# Nanobody variants against a Pseudomonas DUF3592 domain-containing protein

The target was a DUF3592 domain-containing protein from Pseudomonas.

Target sequence: MKIGTFIKVGAWTAALFFGVKEILTLQSWTETSATVTTISYSRHSDSKRLGGGYYTVFIDVAYEVNGTRYTDRSSTDISLASLQTYLKLYKPGTRMKLKYDPKEPWESEVITPGWRG

Starting nanobody, numbered sequentially along the chain: EVQLVESGGGVVQPGRSLRLSCAASGFSISDDDMHWVRQAPGKGLEWIGNIEPDGDTLYNPSLKSLVTISRDDSTNTLYLQMNSLRAEDTAIYYCARYGFDETEDEGIYYIESWGKGTLVTVSS

Backbone model:
């Protein structure tokens, strides 16, 4: 068996294994409700993007898993015109949809429809 | 010193109504964006709604038909009227003063202060 053939077979097998594991991991994440604790924004006046500027909006969210509190910070870029709508939709106390890894509950993602556009 | 004191909680039967009060001191509730939030056992905070300085209200869509927020500026008191209470409405209810700090390019909206809460238990 040539060394080059062994390396290629090993690399293909490893890549397939990691790909399947990643898919199974995403499917095993648990959906829950998280609460916005803060919303903040920073204006970026760089004319290279969005015709003269944009906001990056941040939310901090909190959720519980088996009595333990976890937090996450999520962000999205929005047009300058969307700021007031976002501040009303995602104010502190707003419930968000979130998925977390039940094996590592601090790993999470906000999945609320419309949050990212 | 800013203080918010909730009252009016207790044990109520399902289907009944209840009005909660929040007595504010150290600031005028007509100057700030005032909110009601709640926390059910084992769950995170849930926003109920707010009343803005101009008197406009906004409610959590899932609760909109069940709640009404009002205030009495002469007594500096915020109210939450709740109707058709269900077991899932069992929670600690808080009034909250929200803060908004901004500069030219940045801003942050947060809960600046809140009270110790009042417990509502919906049980037969």
């Amino acid at each position: 068996m040539k060394i080059g053939t062994f390396i290629k077979v090993g690399a293909w097998t490893a890549a397939l294994f990691f790909g399947v594991k990643e898919i199974l991991t995403l499917q095993s994440w648990t959906e829950t409700s998280a609460t916005v604790t803060t919303i903040s924004y920073s204006r970026h006046s760089d004319s290279k993007r969005l015709g003269g500027g944009y906001y990056t909006v941040f939310i901090d969210v909190a959720y519980e898993v088996n009595g333990t509190r976890y937090t996450d910070r999520s962000s999205t870029d929005i047009s300058l015109a969307s700021l007031q709508t976002y501040l009303k939709l995602y104010k502190p106390g707003t419930r968000m949809k979130l998925k977390y890894d039940p094996k590592e509950p601090w790993e999470s993602e906000v999945i609320t429809p419309g949050w990212r556009g | 010193e800013v203080q918010l004191v909730e009252s009016g909680g207790g044990v109520v039967q399902p289907g009944r109504s209840l009005r909660l009060s929040c007595a504010a001191s150290g600031f005028s509730i007509s100057d700030d964006d005032m909110h009601w939030v709640r926390q059910a056992p084992g769950k995170g905070l849930e926003w109920i709604g707010n009343i803005e300085p101009d008197g406009d209200t906004l409610y959590n869509p899932s609760l909109k038909s069940l709640v009404t927020i009002s205030r009495d500026d002469s007594t500096n008191t915020l109210y939450l009227q709740m109707n058709s209470l269900r077991a899932e409405d069992t929670a600690i209810y808080y009034c909250a003063r929200y803060g908004f700090d901004e500069t030219e390019d940045e801003g942050i909206y947060y809960i600046e202060s809140w009270g110790k809460g009042t417990l509502v238990t919906v049980s037969s």

All structures and binding effects described here were predicted by computation rather than measured.

## 1. Glu106Ser/Tyr109Ala

In the nanobody's CDR3 loop, Glu106 rested against target Ser42, while Tyr109 made a backbone hydrogen bond with target Ile39 and packed against Ile39, Lys91 and Pro92. The mutations were computed to be unfavorable, and the starting design remained the baseline. No reliable binding geometry emerged, possibly because alanine left that patch uncovered.

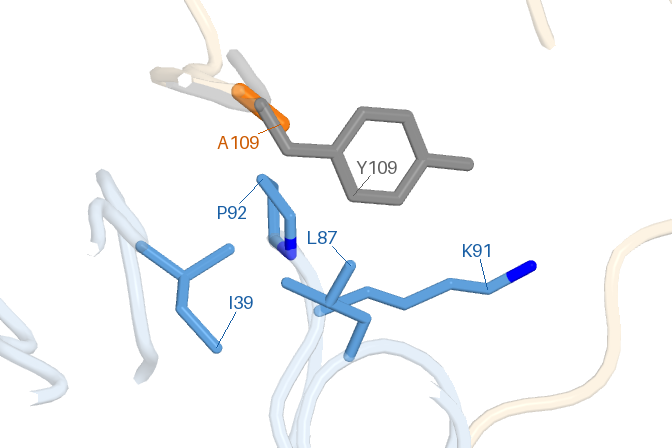
Tyr109Ala beside target Ile39, Leu87, Lys91 and Pro92, with the old side chain gray, the new one orange and target residues blue. In every panel, a dashed line is a polar contact in that particular model; a bond that most other predictions lack is treated as absent in the text.

## 2. Phe100Leu/Glu102Val/Gly107Trp

All three original CDR3 residues engaged target Tyr41: Phe100 by packing, Glu102 by a hydrogen bond and Gly107 by backbone pairing. The modelled interface deteriorated sharply. The new contacts were uncertain, but valine's side chain cannot hydrogen-bond, and the changes may together have loosened the hold on this tyrosine.

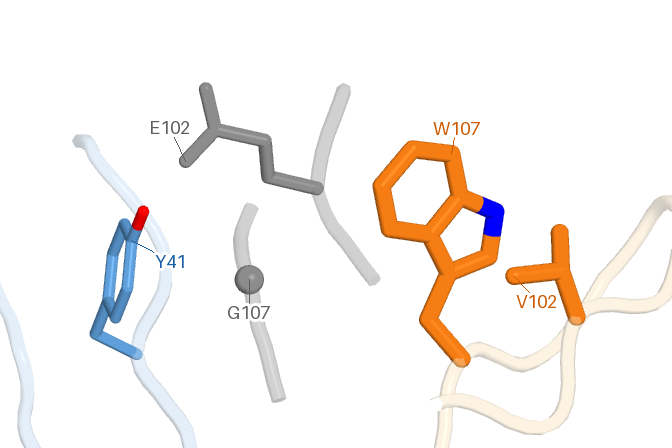
Gly107Trp and Glu102Val near target Tyr41, overlaid on the baseline pose.

## 3. His35Gln/Asp105Leu/Glu106Asn

His35 in CDR1 grazed target Lys91; in CDR3, Asp105 paired with the backbone of target Arg43 and Glu106 contacted target Ser42. This variant was expected to be a much weaker binder. It could not be placed reliably, so contacts offered no explanation.

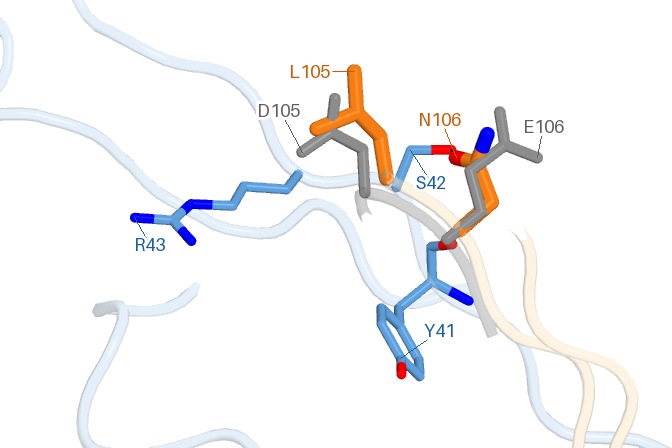
Asp105Leu and Glu106Asn with target Tyr41, Ser42 and Arg43.

## 4. Leu58Glu/Tyr98Ile/Gly107Trp

Leu58 in CDR2 lightly touched target Lys91. Tyr98 in CDR3 lay against target Pro92 and hydrogen-bonded to its backbone, while Gly107 paired with target Tyr41. The mutations were predicted to diminish binding greatly, and no dependable pose resulted. Loss of the tyrosine hydroxyl and crowding by tryptophan were both plausible causes.

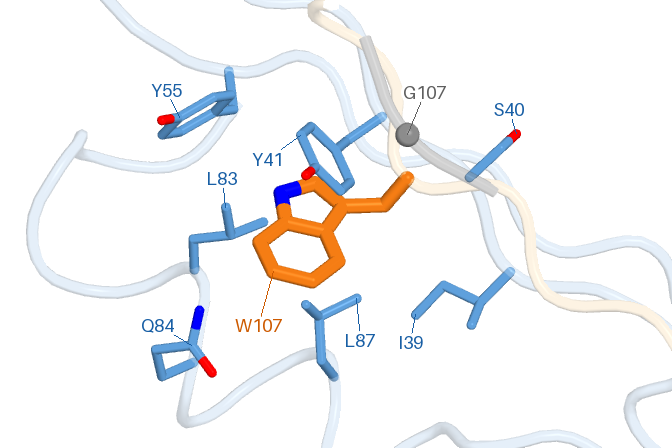
Gly107Trp superimposed on the baseline pose, with target residues including Ile39, Ser40 and Tyr41.

## 5. Phe100Tyr/Asp105Gln

The binder's Phe100 leaned on target Tyr41, and Asp105 shared a backbone hydrogen bond with target Arg43. The modelled interface deteriorated, leaving the pose uncertain. Either the added ring hydroxyl or the loss of aspartate, which often stabilizes turns, could have been responsible.

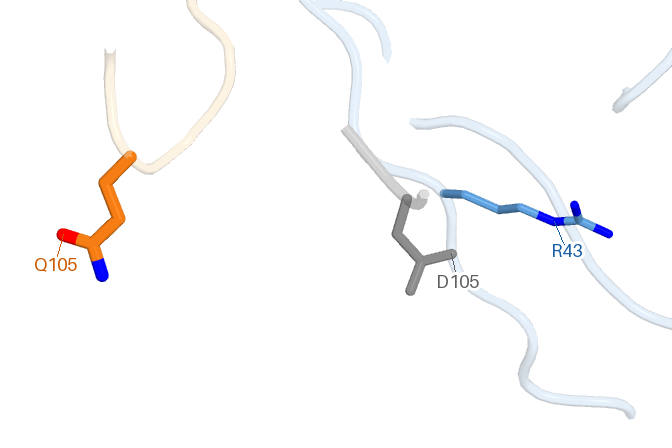
Asp105Gln near target Arg43, overlaid on the baseline pose.

## 6. Glu106Tyr/Gly107Phe

Binder residues Glu106 and Gly107 ran alongside a target strand, meeting its Ser42 and Tyr41, respectively. Making both aromatic was computed to be highly unfavorable. Their contacts could not be assigned, but two adjacent rings may have obstructed the close approach that backbone pairing requires.

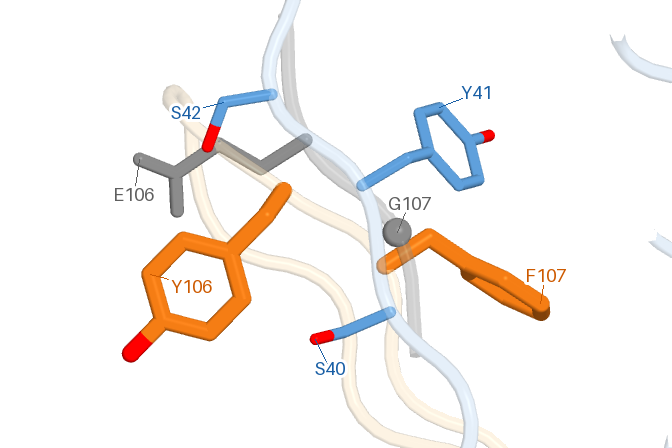
Gly107Phe and Glu106Tyr with target Ser40, Tyr41 and Ser42.

## 7. Asp105Pro/Tyr110Trp

In CDR3, Asp105 bonded to the main chain of target Arg43, and Tyr110 skimmed target Thr37, Thr38 and Pro92. A far weaker binder was predicted, with no settled orientation. Proline restricts the backbone and lacks an amide hydrogen, so it may have disturbed the pairing, although the larger tryptophan could also have contributed.

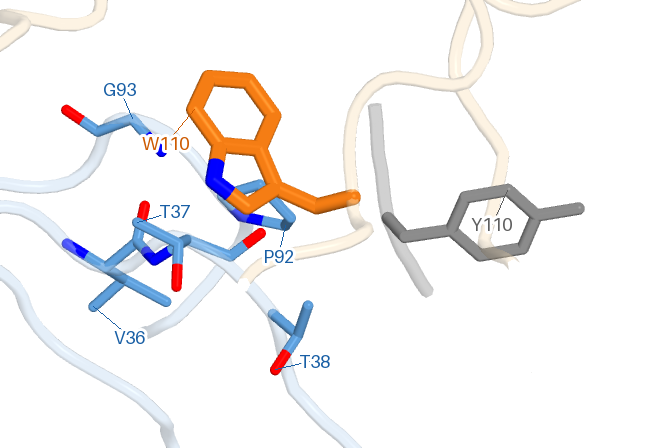
Tyr110Trp placed on the baseline pose, with target residues including Thr37, Thr38 and Pro92.

## 8. Asn50Ser/Glu102Gln/Tyr109His

Asn50 in CDR2 just reached target Lys91. In CDR3, Glu102 hydrogen-bonded to target Tyr41, and Tyr109 covered target Ile39, Lys91 and Pro92. Predicted binding diminished steeply, and the new contacts were unresolved. Polar histidine may have suited that largely aliphatic patch poorly, but its effect was not isolated.

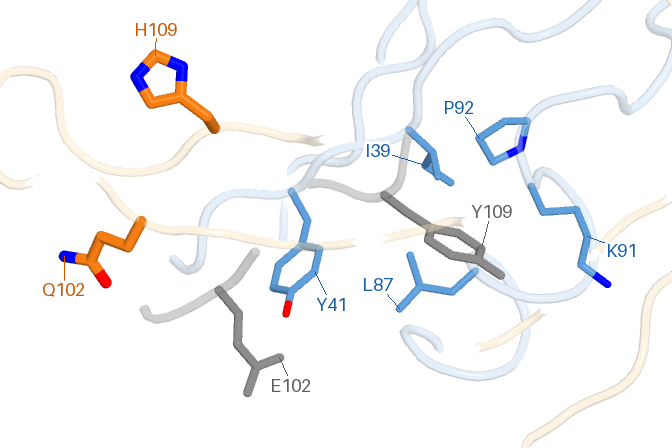
Tyr109His and Glu102Gln overlaid on the baseline pose, with target Ile39, Tyr41, Leu87, Lys91 and Pro92.

## 9. Tyr98Trp/Asp105Glu/Ile108Trp

The binder's Tyr98 and Asp105 hydrogen-bonded to the backbones of target Pro92 and Arg43, respectively, and Ile108 sat against target Ser40. Enlarging all three was computed to be strongly unfavorable. No trustworthy complex formed in the model, perhaps because two tryptophans were too bulky for the loop to lie against the target.

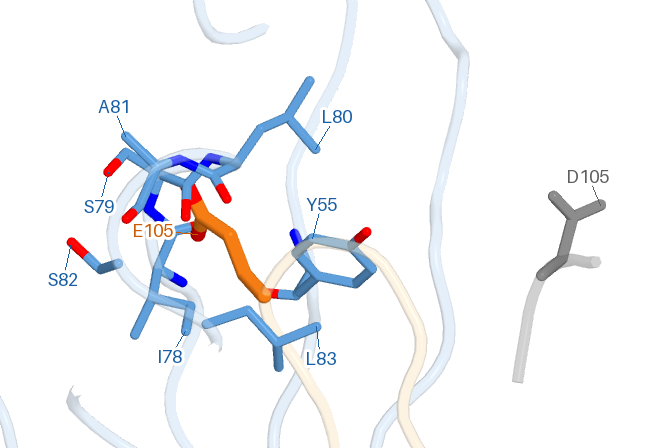
Asp105Glu superimposed on the baseline pose, with target Tyr55 and Ile78 through Leu83.

## 10. Glu106Ser/Tyr109Leu

In the baseline, still the starting design, Glu106 contacted target Ser42 and Tyr109 lay over target Ile39, Lys91 and Pro92. The modelled interface improved greatly, and this variant became the baseline.

Leu109 kept the backbone bond to target Ile39 and the same packing partners, whereas Ser106 only brushed target Tyr41 and Ser42. Variant 1 differed solely in having alanine at 109, so leucine accounted for the gap between the two. It probably fitted the nonpolar surface of isoleucine, proline and the lysine's hydrocarbon stem, although the unchanged partners did not explain an advantage over tyrosine.

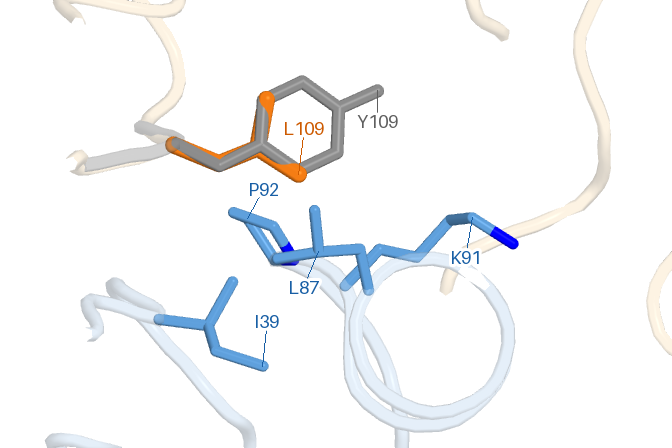
Tyr109Leu with target Ile39, Leu87, Lys91 and Pro92.

## 11. Tyr98Arg/Ile108Val

Binder Tyr98 held target Pro92 through packing and a hydrogen bond, while Ile108 met target Ser40. Relative to the new baseline, the variant was expected to bind much more weakly. Its placement was unreliable; flexible, charged arginine may have substituted poorly for a ring against proline, and valine offered less packing surface.

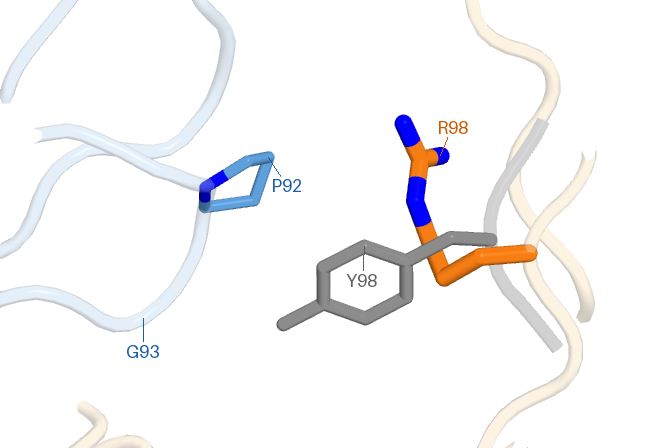
Tyr98Arg near target Pro92 and Gly93, overlaid on the baseline pose.

## 12. Gly107Met/Tyr110Leu

The binder's Gly107 paired with target Tyr41, and Tyr110 made marginal contact with target Thr37, Thr38 and Pro92. The modelled interface deteriorated severely and lost its defined pose. Tryptophan, phenylalanine and methionine at 107 had each accompanied large losses, suggesting a need for glycine's small size or flexibility, though none was tested alone.

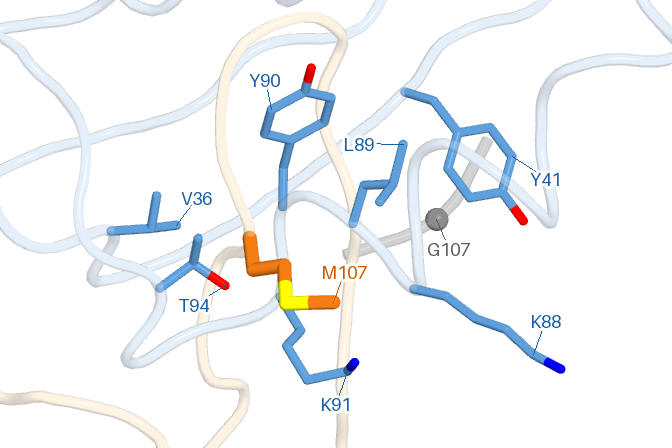
Gly107Met placed on the baseline pose, with target residues including Tyr41, Tyr90 and Lys91.

## 13. Tyr98Val/Asp105Glu

In CDR3, Tyr98 engaged target Pro92 and Asp105 paired with target Arg43. These mutations were predicted to diminish binding substantially. No credible pose was available, but valine lacked both the ring and the hydroxyl used at 98, and the longer glutamate may have altered the loop's shape.

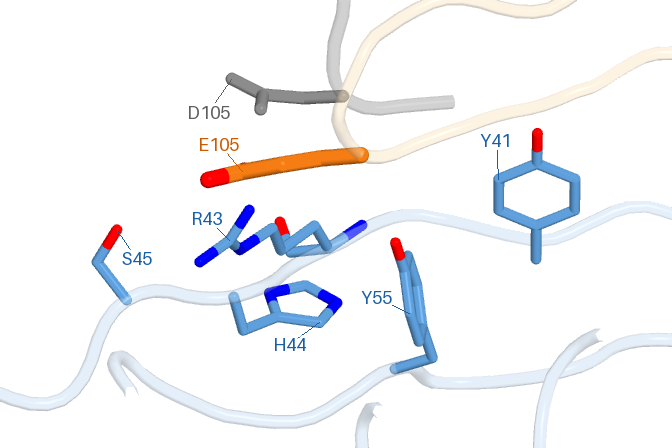
Asp105Glu overlaid on the baseline pose, with target residues including Arg43, His44 and Ser45.

## 14. Leu58Asp/Gly99Ala/Ser106Glu

Leu58 in CDR2 grazed target Lys88 and Lys91. In CDR3, Gly99 had no persistent target contact, and Ser106 lightly touched target Tyr41 and Ser42. The combination was computed to be favorable and was carried forward as the baseline.

The restored Glu106 packed against target Ser42, and the unchanged Ile108 gained contact with target Thr38. Asp58 only just reached target Lys91, and Ala99 still lacked a steady partner. Fuller packing at 106, attraction between aspartate and the nearby lysine, or a loop stiffened by alanine might each have helped.

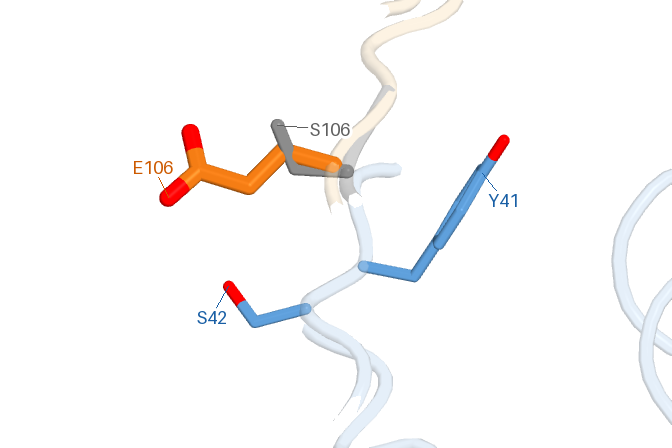
Ser106Glu beside target Tyr41 and Ser42.

## 15. Tyr98Phe/Tyr110Met

Binder Tyr98 hydrogen-bonded to the backbone of target Pro92, while Tyr110 lay at the fringe of target Thr37, Thr38 and Pro92. The result was expected to be a much weaker binder, and its contacts were indeterminate. Phenylalanine retained the ring, hinting that the hydroxyl at 98 mattered, but the methionine could also have caused the loss.

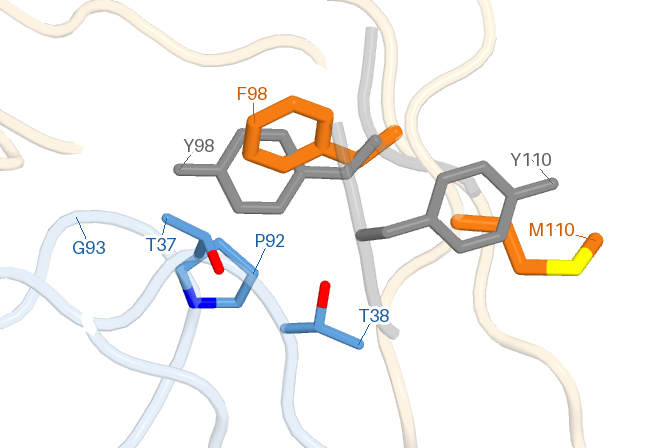
Tyr98Phe and Tyr110Met superimposed on the baseline pose, with target Thr37, Thr38, Pro92 and Gly93.

## 16. Glu106Ser/Ile108Thr/Leu109Val

Along CDR3, Glu106 contacted target Ser42, Ile108 spanned target Thr38 and Ser40, and Leu109 covered target Ile39, Lys91 and Pro92. The mutations were computed to be unfavorable, and the baseline was retained.

Ser106 made only glancing contact, Thr108 no longer packed against target Thr38, and Val109 lost its packing with target Lys91 while keeping the backbone bond to target Ile39. The smaller side chains probably covered too little of the surface.

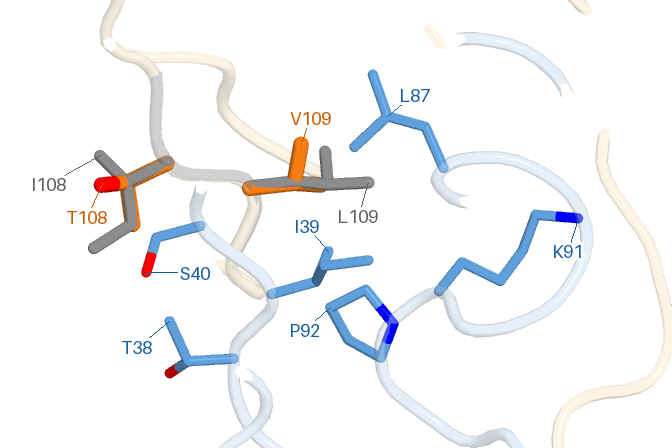
Leu109Val and Ile108Thr with target Thr38, Ile39, Ser40, Leu87, Lys91 and Pro92.

## Final design and target preferences

Variant 14 ranked highest. It differed from the start by Leu58Asp/Gly99Ala/Tyr109Leu, had a confidently modelled interface and was expected to be a much stronger binder.

Final sequence: EVQLVESGGGVVQPGRSLRLSCAASGFSISDDDMHWVRQAPGKGLEWIGNIEPDGDTDYNPSLKSLVTISRDDSTNTLYLQMNSLRAEDTAIYYCARYAFDETEDEGILYIESWGKGTLVTVSS

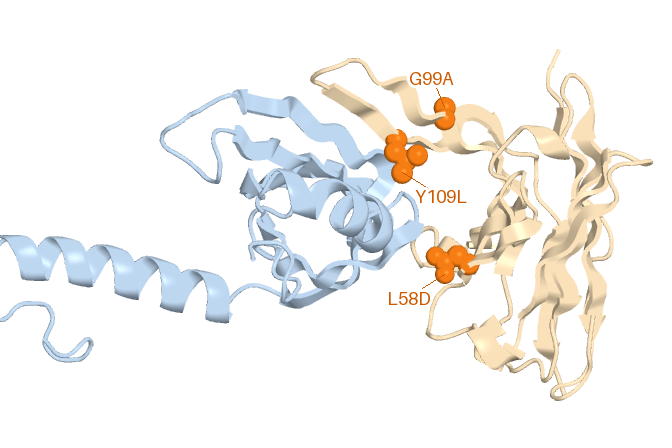
The final complex, with the target pale blue, the binder pale orange and side chains that differ from the start as orange spheres.

The predictions favored a CDR3 lying along a target strand, with binder residues 105, 107 and 109 paired to the backbones of target Arg43, Tyr41 and Ile39. The unmutated framework extended this interface: Gly44, Leu45 and Trp47 hydrogen-bonded through their backbones to target Arg95, Thr35 and Gly93, respectively.

The favored side chains were a medium-sized aliphatic leucine at 109 for target Ile39, Lys91 and Pro92, isoleucine at 108 across target Thr38 and Ser40, and glutamate at 106 against target Ser42. The best models also kept the ring and hydroxyl of Tyr98 at target Pro92, aromatic Phe100 against target Tyr41 and Leu87, and the hydrogen bond from Glu102 to target Tyr41.

The predictions disfavored bulk at binder position 107, shorter side chains at 108 and 109, and replacement of Tyr98, Phe100, Glu102, Asp105 or Tyr110. Because mutations always came in combination, these preferences were inferred from patterns across variants.